Reshaping a Minibinder Against Bacterioferritin

The target is bacterioferritin from Paeniclostridium: MKEYNNQVYVSSQPYPSIRVKGKNIFYAEILMDDYAGYISEFSAISQYIYHSLDLGKVDKNLANMYIQISKVEMHHLDILGQVITLLGGNPQYRGSYSTNFKPWNGSFVYYGVNICERLYKDLESEYSAIASYKRHIEIIDDEYIRKILQRIILDEKVHIKHFKSAIKKYCN

The starting design is a minibinder of 70 residues: ELSDEQIMKDIEKWFRSQIEVMKSQGSSPEEMEEMKENFEEYLVEPYIKSEKNREKMKKIMKKIIEEILK

In silico complex, binder last:
Amino acid sequence: MKEYNNQVYVSSQPYPSIRVKGKNIFYAEILMDDYAGYISEFSAISQYIYHSLDLGKVDKNLANMYIQISKVEMHHLDILGQVITLLGGNPQYRGSYSTNFKPWNGSFVYYGVNICERLYKDLESEYSAIASYKRHIEIIDDEYIRKILQRIILDEKVHIKHFKSAIKKYCN
Amino acid sequence: ELSDEQIMKDIEKWFRSQIEVMKSQGSSPEEMEEMKENFEEYLVEPYIKSEKNREKMKKIMKKIIEEILK
Repeated sequence: MKEYNNQVYVSSQPYPSIRVKGKNIFYAEILMDDYAGYISEFSAISQYIYHSLDLGKVDKNLANMYIQISKVEMHHLDILGQVITLLGGNPQYRGSYSTNFKPWNGSFVYYGVNICERLYKDLESEYSAIASYKRHIEIIDDEYIRKILQRIILDEKVHIKHFKSAIKKYCN
Repeated sequence: ELSDEQIMKDIEKWFRSQIEVMKSQGSSPEEMEEMKENFEEYLVEPYIKSEKNREKMKKIMKKIIEEILK
């Protein structure tokens, strides 16, 4: 049952099967940074929920956009966690190489209150996520994982369109 | 299932790459030692099964820092 109208915030393409060619802790740790590093699904979830809560009294439509996008990022977190597990890793909430293995914490989140600045920051974060996924696609020699990351990128591109539209409306 | 040997090769490759990046960014020897300690806690201890191999891996990572700091 569809309780939420979230189809606007995802690509129309189906998600691929969650599979890996075999165990590889190197790949698992690469994906830990996408999972819960500085630029990560967990950071995006947390930041967008915060922005939604902060906007709730000001603009319900913008707040709803943020909460719905955060739900898509939760799905990405779940997918990455499953892949990390299949690879032999442990998807604890920490980054890895690019985050110096730091536990995820609230300092990874942008808490600025200006609507326009947060929209630009969130747009920047979506581009950074795509760039990170593209780098990891180049490194990871596992087609199942590559297809998963490519599919996640399609959702991030949808989010970029929504953030650009919001910027056009709110940043003038 | 991955052998200790394969895991050690993966850790060595990744650690060397990480220390080289840190050097290029101006990181201090103390920061490199912290990275080594993190590799030990999060990669060496949980994934390498043999105590002998864990000690060997720690020595390898120490030598990498020494080589890169030359």

The site combines a helical stretch of the target, carrying I25, F26, E29 and I30, with loop residues that include K23, N24, G89, R94, Y97, N100 and F101. At the start, binder L2 rests against K23 and N24. On the binder's first helix, I7 meets I25, D10 meets F26, and W14 touches F26 and Y97. On its second helix, M35 lies against N100, while N38, F39, Y42 and L43 gather around F101. Binder Y47 hydrogen-bonds to E29.

All structures and outcomes here are computed, and none has been checked by experiment.

The first round tries F39I on the binder's second helix, and predicted affinity stays about level. Isoleucine touches target F101 as phenylalanine did, and binder W14 now reaches F101 too. An aromatic ring appears to offer no advantage over a branched hydrocarbon here. The starting sequence remains the best design so far.

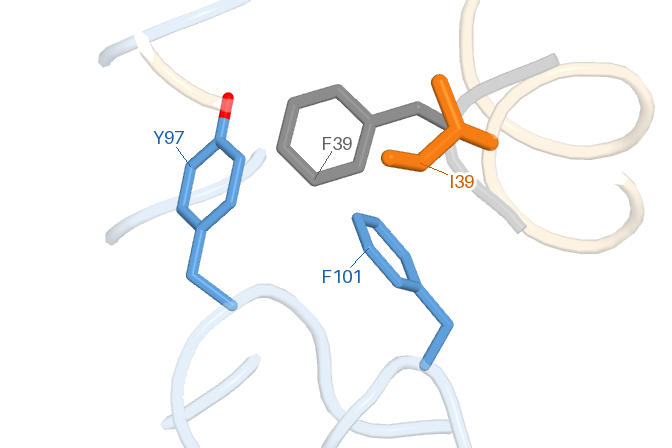
F39I near target Y97 and F101, with the old side chain in gray, the new one in orange and target residues in blue. Only one of the repeated predictions is pictured each time, with dashes for its possible hydrogen bonds; some don't hold up in repeat predictions, and the text doesn't count them.

With E34Q, also on the second helix, computed binding is essentially unchanged. The swap removes a negative charge, but neither side chain makes a lasting contact with the target in this design, which may explain the indifference. E34 stays.

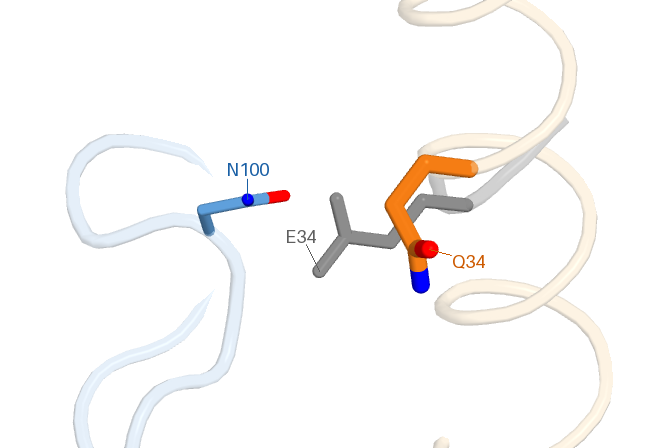
E34Q shown with target N100.

The swap M35Q leaves predicted affinity much as it was. Methionine lies against target N100, whereas glutamine's amide hydrogen-bonds to it. Binder W14 also picks up target E29, and binder Q18 picks up Y97. A new hydrogen bond need not be a net gain, since both partners must give up bonds to water. The swap is not kept.

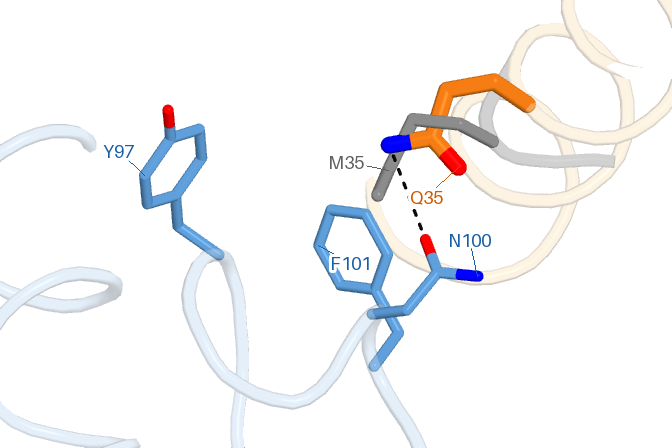
M35Q with target Y97, N100 and F101.

Next comes Y47L, and computed binding goes down. Binder Y47 sits against target I25 and G89 and hydrogen-bonds to E29. Leucine is shorter and has no hydroxyl, so it plausibly cannot serve this mixed polar and nonpolar patch. The variant's placement is too uncertain to say which contact matters, and tyrosine is retained.

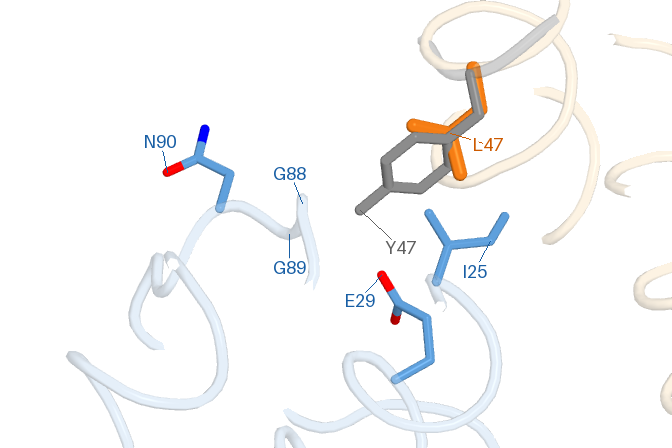
Y47L laid onto the earlier design's pose, with target I25, E29, G88, G89 and N90.

F39Y produces no real shift in predicted affinity. Tyrosine keeps the contact with target F101 and extends to Y97, yet the extra reach earns nothing. Three bulky side chains have now behaved alike at position 39, and the starting design stands.

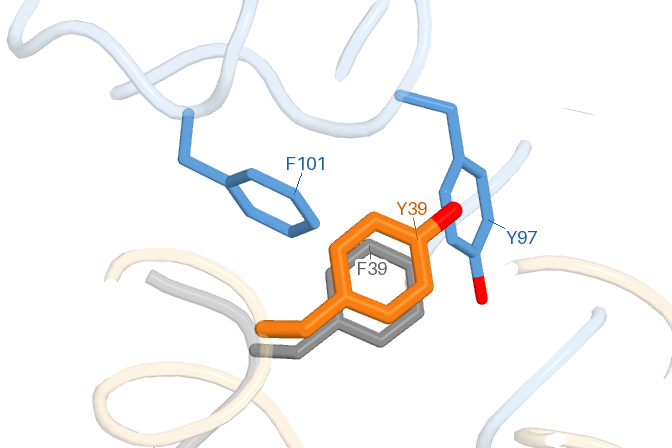
F39Y beside target Y97 and F101.

Computed binding also holds steady with L43I. Both isomers touch target E29 and F101 from the second helix, although binder I7 slips away from I25 in the variant. This spot seems to accept either shape of medium hydrophobic side chain. Leucine remains.

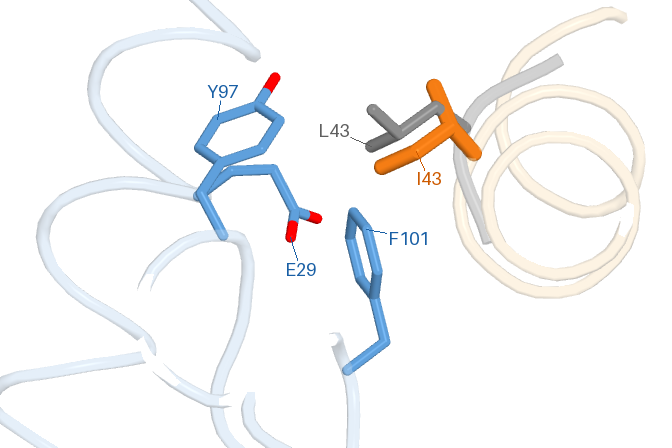
L43I among target E29, Y97 and F101.

The following round makes F39G, and predicted affinity increases greatly. Glycine only grazes target F101, and the new contacts appear on the other helix. Binder D10 settles against target I25 and hydrogen-bonds to its backbone, while binder K13 meets F26. In exchange, I7 leaves I25, and Y47 loses its hydrogen bond to E29. Glycine usually destabilizes a helix, so the likely benefit is space: without the bulk of phenylalanine, isoleucine or tyrosine, the binder may seat itself better. This variant becomes the best design so far.

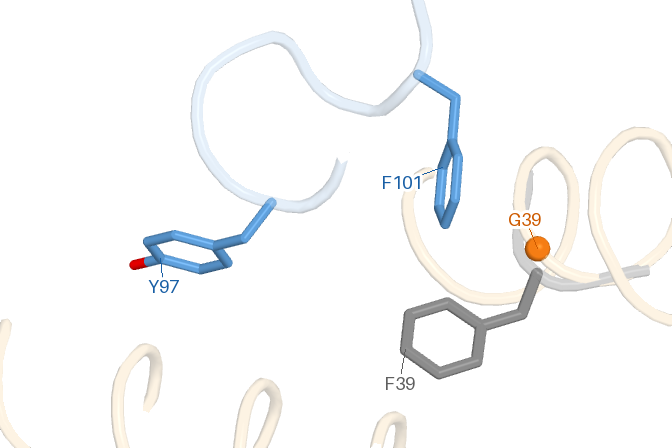
F39G with target Y97 and F101.

Adding Q18H on the first helix sends computed binding up sharply. Glutamine touches target Y97 in the glycine design, and histidine does the same, while the bond from binder Y47 to target E29 returns. A flat, rigid imidazole may fit against the tyrosine better than a flexible amide does, though the contacts alone do not account for so large a gain. The best design so far now carries F39G and Q18H.

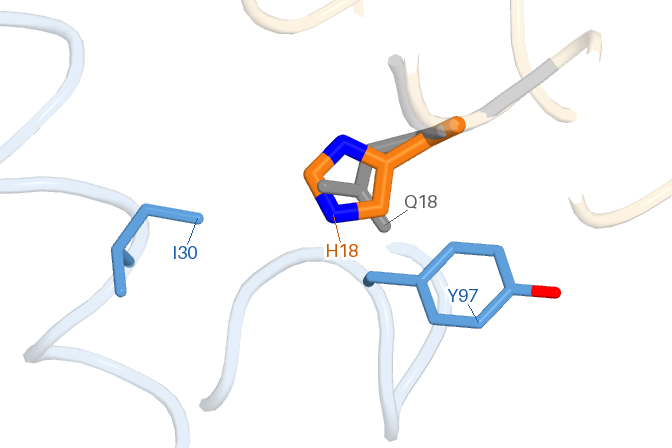
Q18H shown with target I30 and Y97.

When G39F restores the original residue in this background, predicted affinity decreases steeply. Phenylalanine touches target Y97 and F101, and binder I7 returns to I25, but binder D10 loses its backbone hydrogen bond and its contacts with I25 and F26. This mirrors the earlier change and supports the idea that bulk at 39 keeps the first helix from its better position. Glycine stays.

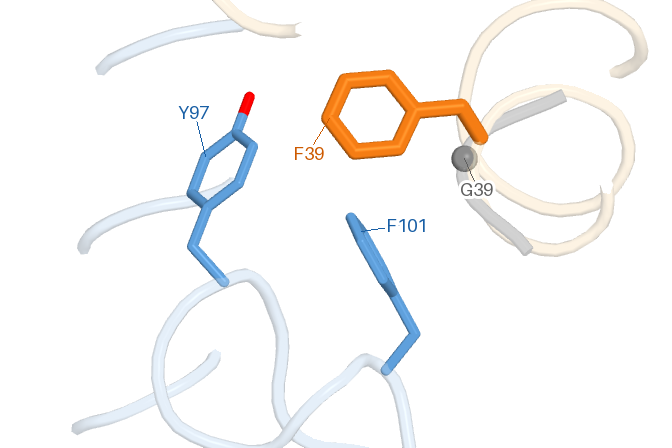
G39F next to target Y97 and F101.

M35K brings computed binding down a long way. In the best design so far, methionine nestles among target Y97, N100 and F101. Lysine replaces that packing with hydrogen bonds to N100 and the backbone of Y97. Binder W14 gains I30 but loses F101 and its bond to S96, and binder V21 leaves Y97. Neutral glutamine was tolerated in the starting design, so the cost may come from placing a charge among aromatic rings, or from the closer packing now present. Methionine is kept.

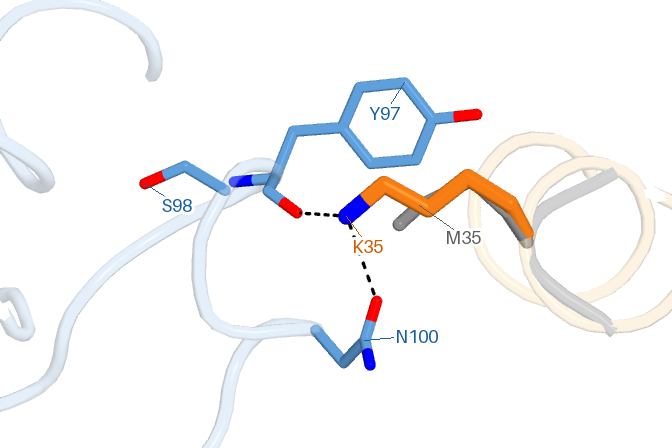
M35K with target Y97, S98 and N100, the old binder laid onto the new pose.

After the swap Y42K, predicted affinity decreases markedly. Binder Y42 spans target R94 and F101 from the second helix, while lysine holds only F101. Binder N38 also stops packing against N100. A tyrosine ring can lie along an arginine's flat charged end, whereas lysine offers no such face and brings a like charge. The swap is dropped.

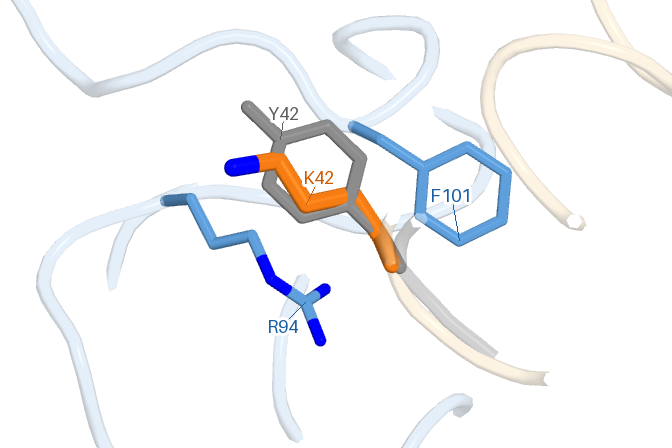
Y42K with target R94 and F101.

The round with I11F ends in a large fall in computed binding. Neither residue at this first-helix position keeps in touch with the target, but neighboring D10 loses I25, F26 and its backbone hydrogen bond. The larger ring may disturb the binder's own packing and displace that part of the helix. I11 is retained.

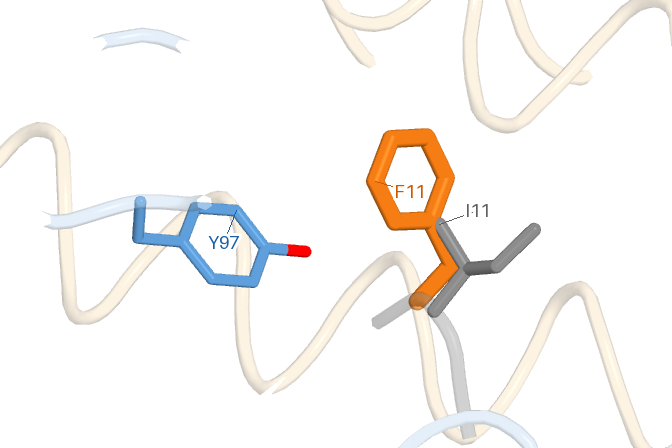
I11F shown with target Y97.

With Y42L, predicted affinity decreases heavily. Leucine, like lysine, keeps target F101 and loses R94. Binder Y47 gains a bond to the backbone of N90, but D10 leaves F26, W14 loses its bond to S96, and binder E34 loses the salt bridge it now makes with target K102. Since leucine is neutral, repulsion cannot explain both results at 42, and the missing ring against R94 is the likelier shared cause. Tyrosine stays.

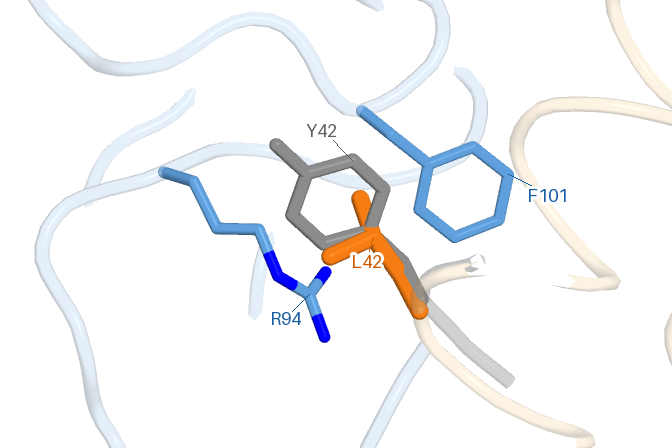
Y42L beside target R94 and F101.

Computed binding goes down substantially with D10I. The binder's aspartate lies against target N24, I25 and F26 and hydrogen-bonds to the I25 backbone. Isoleucine might seem suited to hydrophobic neighbors, but its side chain cannot make that bond. The variant yields no reliable placement, so this explanation rests on the old contacts alone. Aspartate is kept.

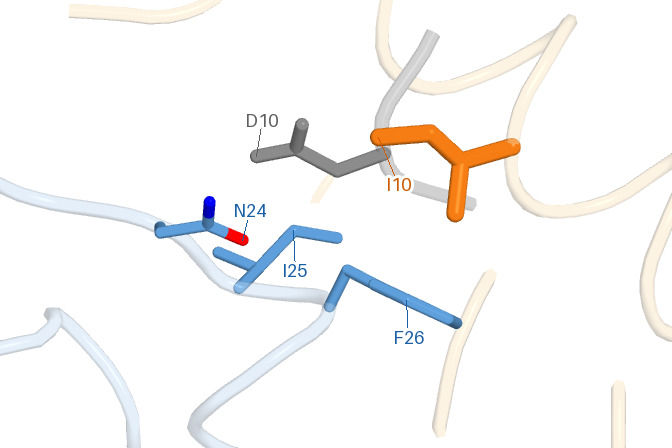
D10I with target N24, I25 and F26.

For N38L, predicted affinity decreases by a wide margin. From the second helix, asparagine hydrogen-bonds to both the side chain and backbone of target N100 and presses against F101. Leucine is similar in size but only brushes these residues. Binder M22 and Q25 also lose Y97, and W14 no longer packs against S96. The amide probably anchors this target loop in a way that a hydrocarbon cannot, and N38 remains.

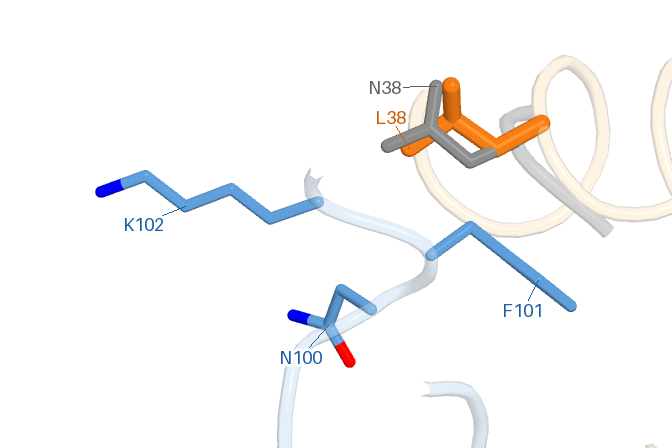
N38L with target N100, F101 and K102.

The best design overall carries F39G and Q18H. Its computed binding is far above that of the start, and its interface is modelled with confidence: ELSDEQIMKDIEKWFRSHIEVMKSQGSSPEEMEEMKENGEEYLVEPYIKSEKNREKMKKIMKKIIEEILK

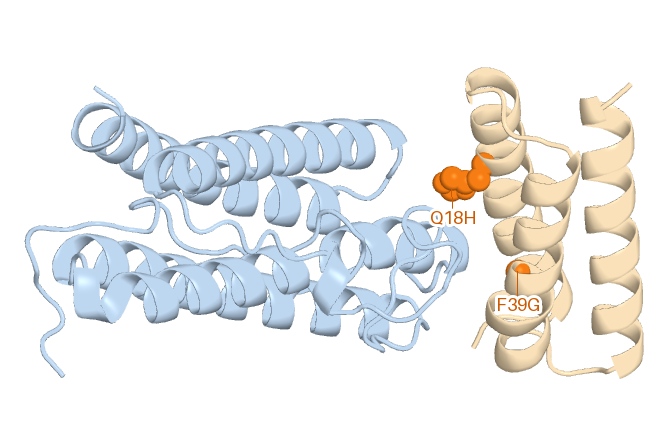
The whole final complex, with the target in pale blue, the binder in pale orange and side chains that differ from the start as orange spheres.

Against this target, the predictions favor a binder that cradles the exposed rings of Y97 and F101 while leaving them room. That means glycine at binder position 39, histidine at 18 against Y97, methionine at 35 between the rings, and tyrosine at 42 reaching both F101 and R94. Binder W14, never swapped, links these rings to F26, and either leucine or isoleucine served at 43 in the starting design. The predictions also favor well-placed polar groups: aspartate at 10 for the backbone of target I25, asparagine at 38 for N100, and tyrosine at 47 beside I25, G89 and E29. They disfavor bulk at 39, a larger ring at 11, lysine at 35, loss of the ring at 42, and hydrocarbon replacements for those polar groups.